Interviewer: The target is ribonuclease T2 from Hyphomicrobiales: MRGSGRRPRLAGRGAALAALTALGLFLGTGSASAAGPERGARPGSFDFYVLALSWSPGFCALSDKADEREQCRDGAELGFVVHGLWPQRERGYPTDCAGMPRNPSRAAVAQAAGLFPDEGLARYQWRKHGTCSGKSPSDYFADVKRARDMVTIPPQLQDTAADQSFTPIDLERAFVAVNKGLRTDMMSVVCRRGVLQEVRICLSKDLRGFVSCPEIDRSGCRFGDLKVKAPR

The starting nanobody, numbered sequentially along the chain, is: EVQLQASGGGLVQAGGSLRLSCAASRSIFRFLLAGWYRQAPGKQRELVASISRSGLTNYPDSVKGRFAISRDNAENTVYLQMNSLKPEDTAVYYCNTQKSWNREFWGQGTQVTVSS

Predicted structure:
Amino acid sequence: MRGSGRRPRLAGRGAALAALTALGLFLGTGSASAAGPERGARPGSFDFYVLALSWSPGFCALSDKADEREQCRDGAELGFVVHGLWPQRERGYPTDCAGMPRNPSRAAVAQAAGLFPDEGLARYQWRKHGTCSGKSPSDYFADVKRARDMVTIPPQLQDTAADQSFTPIDLERAFVAVNKGLRTDMMSVVCRRGVLQEVRICLSKDLRGFVSCPEIDRSGCRFGDLKVKAPR
Amino acid sequence: EVQLQASGGGLVQAGGSLRLSCAASRSIFRFLLAGWYRQAPGKQRELVASISRSGLTNYPDSVKGRFAISRDNAENTVYLQMNSLKPEDTAVYYCNTQKSWNREFWGQGTQVTVSS
């Protein structure tokens, strides 16, 4: 098989069989790089969850559309909020999985009240990620609540009146100190332009414990002080 | 912190109405959720009504169509209008708000007794 730019140079060389075996090995190793989001994947085919905890003040500080977000209005006083519960694979992740309801019922969305900063986020997180859980919308939102309840927010991040500064590792250690069984290789800190955006924590598929997640861990911020914006 | 004061309970005959009030010590209108719960003797506490920060309401089937939650953001108050009351609605009613993750605040209960 030839791509449009490759047919003339790959055509009929006497080494084609050897080149095909080498390309087969190269394609085997290259299959790892095609692991970005897999849209339309089969529900329930994943290895673990990521629970994403958005630091609302940091999100709002850098969002181009902060004025349109209920969580970003003055007087919101939000700290960490659930961004999502994401089915993950060791490499890459599924999204928008097939064969599931595209939208949750009103009753299912009402069951998610208090979990997400707004209803629109709950619907979006179901469509993009919850459809890949292999569960109904209601059961997925129950799992989001279970995942949230597994994680205790460190006291340093609950009653903040002013901007703070943490290194990423000190932030992770603060979580580890209050979450039995959590280690720093089971989480990551997400920042943008030196501002804390999110903490990601890896949970077992059955939501009974924390799991190591090297790809998630490596994707986080590693250096320098992060500004932790005060709640608005 | 936030202090919640529930009031408006009392004794009422079946078919009657009551309005419960939950006064907050400060603004809670931007919190994630506010709600009313009830607990009858020997039973677990159950949700009766909730209202999200966007105004989305939720009710269990046992009270749907008879109870209505509302809020007055200027007065920092959440209301529960209870109509067509039944003896099985007899309980202590509690208000609650959820600010974020681990930050919930509960009011003291107010007794509602519905006589047959």

Designer: All structures and outcomes here are computed predictions, with no binding measurements behind them.

Interviewer: What does Leu56Ala/Asn102Leu do to the starting design?

Designer: It is predicted to destabilize the complex greatly. The binder's Leu56, in CDR2, rests against target Val109, Ala110 and Glu119, while Asn102 in CDR3 only grazes the target. The variant cannot be placed reliably. Alanine may be too short to cover that patch, though either change could be responsible.

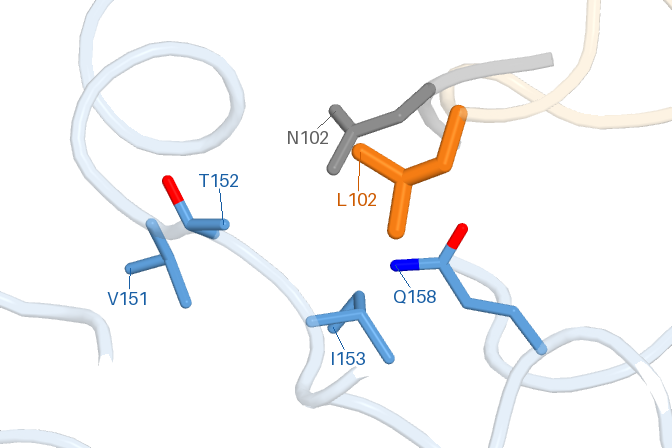
Asn102Leu near target Val151, Thr152 and Ile153, with the old side chain gray, the new one orange and target residues blue. Throughout, dashed lines are the polar contacts of just the one model drawn; a bond that most other predictions lack is treated as absent in the text.

Interviewer: And Arg53Tyr/Lys99Ser?

Designer: The predicted effect is strongly negative. In the parent, still the starting design, CDR2's Arg53 hydrogen-bonds to the backbone of target Glu70, and CDR3's Lys99 forms a salt bridge with target Glu77. No dependable binding mode remains, perhaps because two positive charges are gone from beside acidic residues.

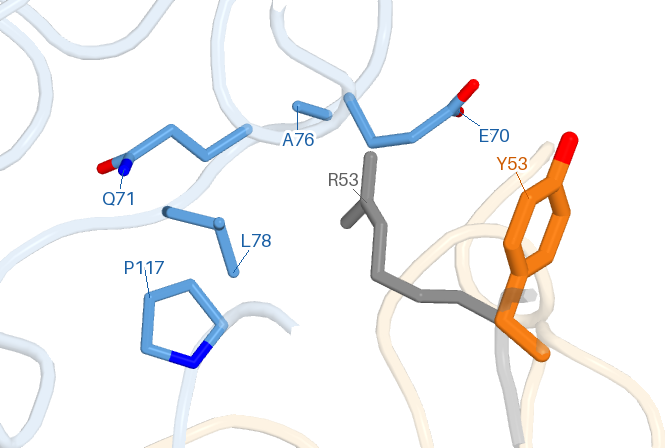
Arg53Tyr beside target Glu70, Gln71 and Leu78.

Interviewer: How does Arg26Ala/Arg103Ala fare?

Designer: It underperforms badly in silico. Arg26 in CDR1 pairs with target Glu77, and Arg103 in CDR3 with target Asp159. Alanine can form neither salt bridge, and the binder's position becomes uncertain. How much each arginine matters is unresolved.

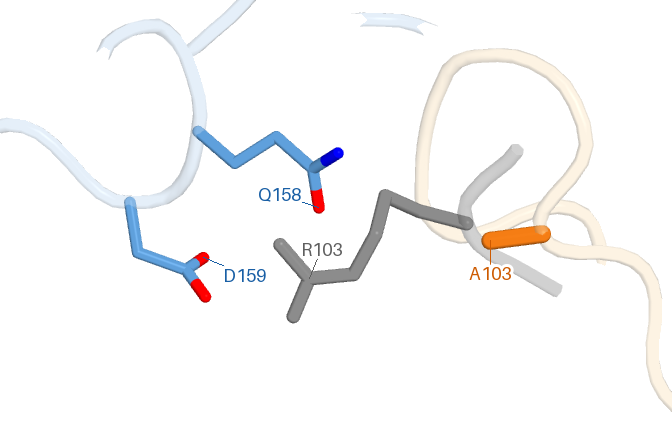
Arg103Ala beside target Gln158 and Asp159.

Interviewer: What about Arg30Lys/Leu32Met/Leu33Tyr, all in CDR1?

Designer: The modelled interface deteriorates sharply. The parent's Arg30 lies along target Asp74, Gly75 and Ala76, and its leucines cover target Leu78, Ala113 and Gly114. The variant has no trustworthy placement. Such small target residues let the binder approach closely, so longer or bulkier replacements for leucine may fit poorly.

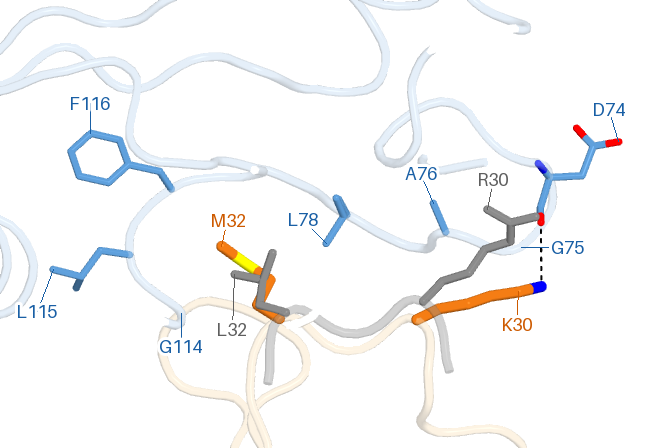
Leu32Met and Arg30Lys with target Asp74, Gly75, Leu78 and Gly114.

Interviewer: What happens with Arg30Lys/Arg103Lys?

Designer: This is predicted to weaken binding. Lys30 keeps the hydrogen bond to the target's Asp74 backbone but loses arginine's packing, and Lys103 still pairs with target Asp159. The binder's Trp101 also loses contact with target Leu51 and a hydrogen bond to the Arg148 backbone. Charge alone seems insufficient; arginine's reach and flat guanidinium group may matter at one or both positions.

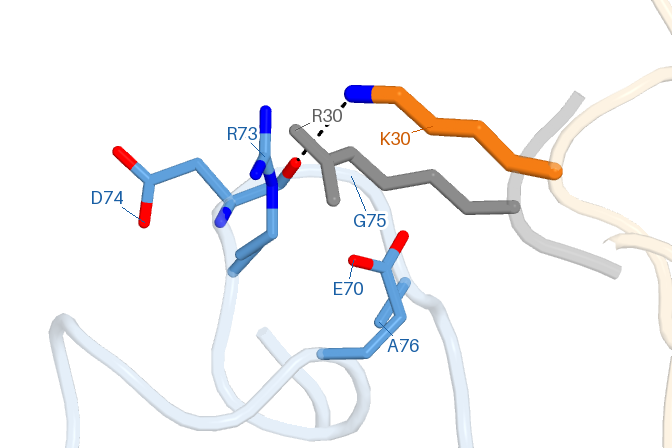
Arg30Lys beside target Asp74, Gly75 and Ala76.

Interviewer: And Leu56Trp/Gln98Ser/Asn102His?

Designer: The predicted effect is negative, and large. Tryptophan is much bulkier than the leucine against target Val109 and Ala110, while serine may not reach the target's Gly114 backbone, to which CDR3's Gln98 hydrogen-bonds. Histidine replaces a marginal contact. With no credible arrangement for the complex, these explanations stay tentative.

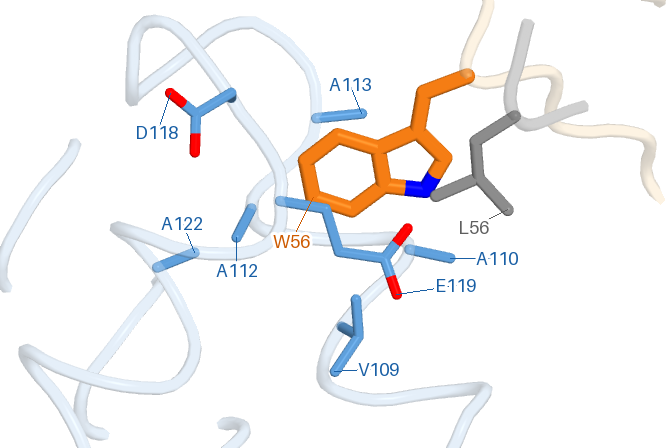
Leu56Trp among target Val109, Ala110, Ala113 and Glu119.

Interviewer: What comes of Ser54Glu/Asn58Ser/Asn102Gly?

Designer: The modelled interface improves, and this design becomes the parent. In CDR2, Ser54 hardly reached target Glu119, whereas Glu54 lies against Asp118 and hydrogen-bonds to the Glu119 backbone. Ser58 gives up most of asparagine's contact with target Ala110, and Gly102 just brushes target Arg148.

Interviewer: Doesn't Glu54 face like charges?

Designer: It does, so its new contacts may offset some repulsion, but no single change can be credited. CDR1 also resettles: Phe29 gains contact with target Arg73 and Ala76, and Arg30 with Glu77. The binder's Arg30 and Gln98 lose their hydrogen bonds to the target backbone.

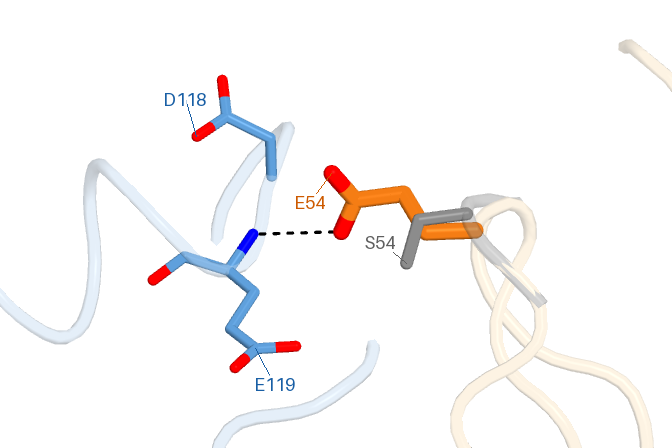
Ser54Glu beside target Asp118 and Glu119.

Interviewer: On that parent, what does Phe29Tyr/Arg103Asn do?

Designer: It underperforms in silico. Tyr29 holds no lasting contact where phenylalanine met target Arg73 and Ala76, and neutral Asn103 cannot keep the salt bridge to target Asp159. The binder's Arg30 switches from target Glu77 to Glu70, close to the like-charged Arg73, and Ser100 loses its hydrogen bond to the target's Phe80 backbone. The cost may be spread across both loops.

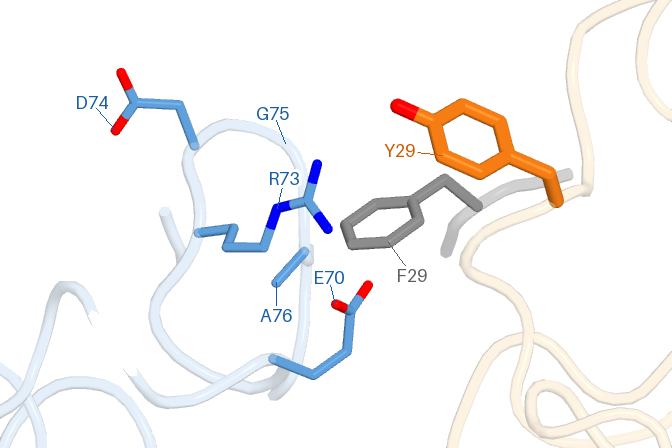
Phe29Tyr near target Arg73, Asp74 and Ala76.

Interviewer: How about Leu32Pro/Leu56Tyr?

Designer: It is predicted to destabilize the complex severely, leaving no reliable binding geometry. The parent's Leu32 contacts target Leu78 and Gly114, and Leu56 contacts Val109 and Ala110. Proline could distort CDR1, and tyrosine may suit the small nonpolar patch less well than leucine.

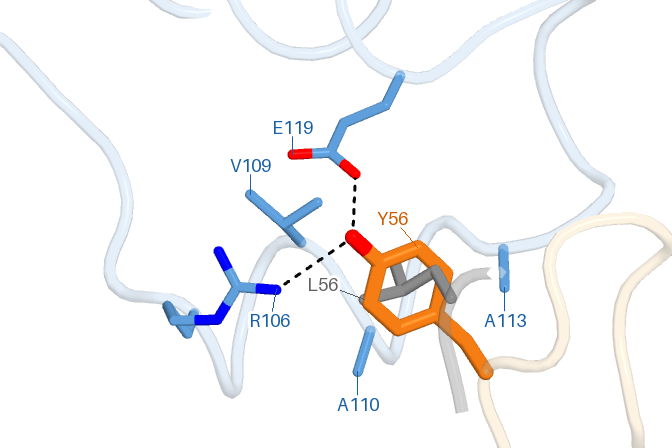
Leu56Tyr near target Val109, Ala110 and Glu119.

Interviewer: And Phe29Trp/Leu32Gly/Ser100Gly?

Designer: Binding is predicted to weaken substantially, and the binder finds no convincing position. Tryptophan enlarges the ring beside target Arg73 and Ala76. The glycines remove the side chain covering target Leu78 and the serine hydroxyl near the Phe80 backbone, and may also loosen both loops.

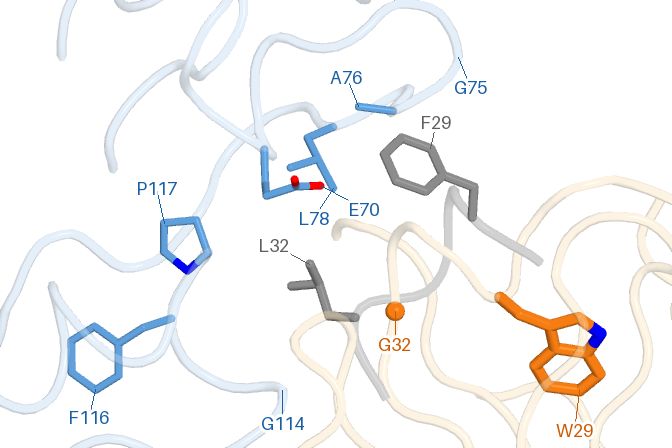
Phe29Trp and Leu32Gly, laid onto the parent's pose, near target Ala76, Leu78 and Gly114.

Interviewer: What is the result for Ser58Tyr/Gln98Asn/Gly102Arg?

Designer: A steep deterioration of the modelled interface, with the placement unresolved. In the parent, Ser58 only skims target Ala110, and Gln98 and Gly102 skim Arg148, so lost contacts explain little. Crowding, or repulsion between the new arginine and target Arg148, is possible.

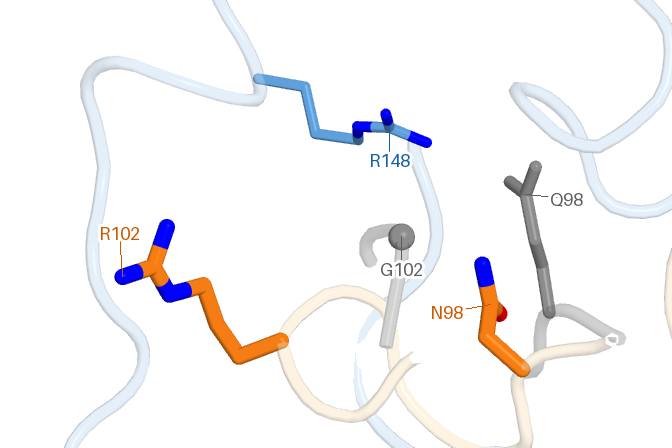
Gly102Arg and Gln98Asn, laid onto the parent's pose, near target Arg148.

Interviewer: What about Phe29Asn/Glu54Ser/Gly102Asn?

Designer: It underperforms by a wide margin in silico. Asn29 has no steady partner. Ser54 hydrogen-bonds to target Glu119 but lacks glutamate's contact with Asp118, and Asn102 grazes target Val151. The binder's Lys99 gains a salt bridge to target Glu77 while Arg30 loses one, and Ser100 lets go of the Phe80 backbone. Two changes restore starting residues, but with Asn29 alongside, their share is unknown.

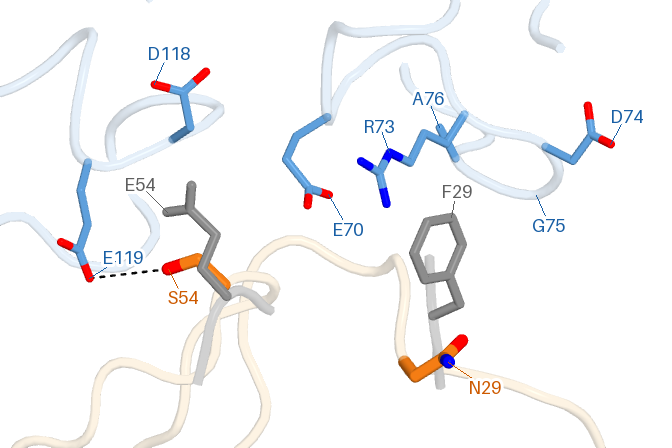
Glu54Ser and Phe29Asn with target Arg73, Ala76, Asp118 and Glu119.

Interviewer: And Arg30Leu/Arg53Lys/Arg103Asn?

Designer: The predicted effect is heavily negative. Leu30 touches target Arg73 in place of pairing with Glu77, Asn103 no longer holds target Asp159, and the binder's Phe29 loses its packing. Lys53 does gain a salt bridge to target Glu70 and a hydrogen bond to the Pro117 backbone, where arginine had only glancing contacts. Those gains apparently cannot offset the losses.

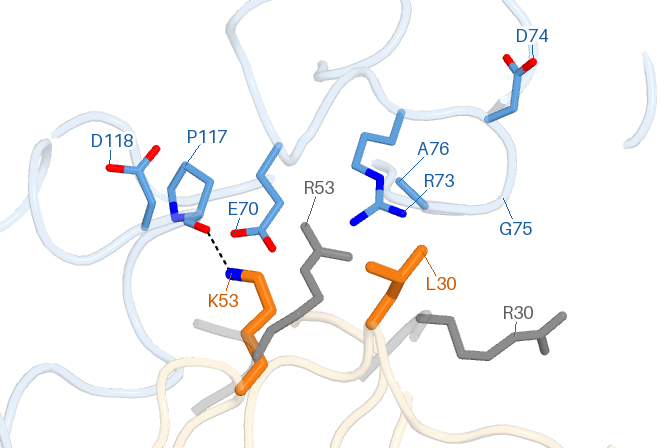
Arg53Lys and Arg30Leu with target Glu70, Arg73 and Pro117.

Interviewer: What does Phe29Leu/Ser100Asp do?

Designer: It is predicted to strengthen binding, and both changes are kept. Where Ser100 hydrogen-bonded to the target's Phe80 backbone, Asp100 bonds to the Gly79 backbone and rests against Leu78. A carboxylate is well suited to accepting hydrogen bonds from backbone amides. The binder's Lys99 also gains a hydrogen bond to the target's Glu77 backbone. Leu29 only brushes target Asp74, Gly75 and Ala76, so phenylalanine's packing appears dispensable here. The new CDR3 contacts may explain the gain, though neither change is tested alone.

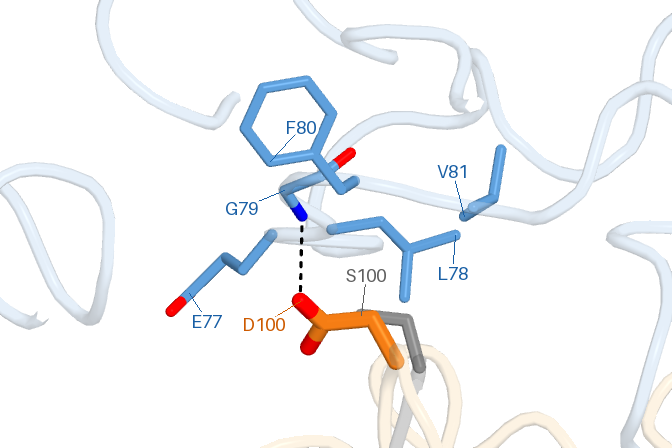
Ser100Asp beside target Leu78, Gly79 and Phe80.

Interviewer: Which design is best overall?

Designer: That one, carrying Phe29Leu/Ser54Glu/Asn58Ser/Ser100Asp/Asn102Gly. It far outperforms the starting design in silico, although its predicted interface is only moderately certain.

Its sequence is: EVQLQASGGGLVQAGGSLRLSCAASRSILRFLLAGWYRQAPGKQRELVASISREGLTSYPDSVKGRFAISRDNAENTVYLQMNSLKPEDTAVYYCNTQKDWGREFWGQGTQVTVSS

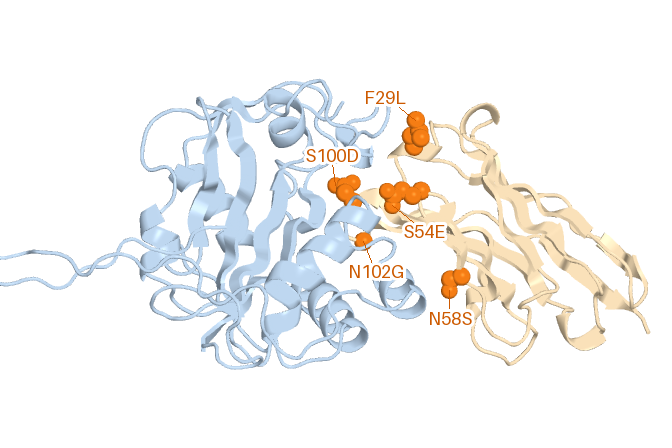
The whole final complex, with the target pale blue, the binder pale orange and side chains that differ from the start as orange spheres.

Interviewer: What does this target want from a binder?

Designer: The predictions favor nonpolar packing flanked by charged contacts. The binder's Trp101 sits among target Leu51, Leu53, Phe80, Val81, Val82 and Ile153 and hydrogen-bonds to the Arg148 and Val151 backbones. It looks like the anchor, though it is never varied. Leucines at binder positions 32, 33 and 56 cover target Leu78, Gly114, Ala113, Val109 and Ala110.

Arginines at binder positions 30, 53 and 103 pair with target Glu77, Glu70 and Asp159. Glu54, Lys99 and Asp100 hydrogen-bond to the target backbone, so an acidic residue can be accommodated even near acidic neighbors.

The predictions disfavor designs that replace those leucines, neutralize those arginines, or swap Arg30 and Arg103 together for lysine. Designs with larger side chains at binder position 102, or with tyrosine, tryptophan or asparagine at 29, also do worse. Every design combines changes, so these preferences are firmer for the combinations than for any single position.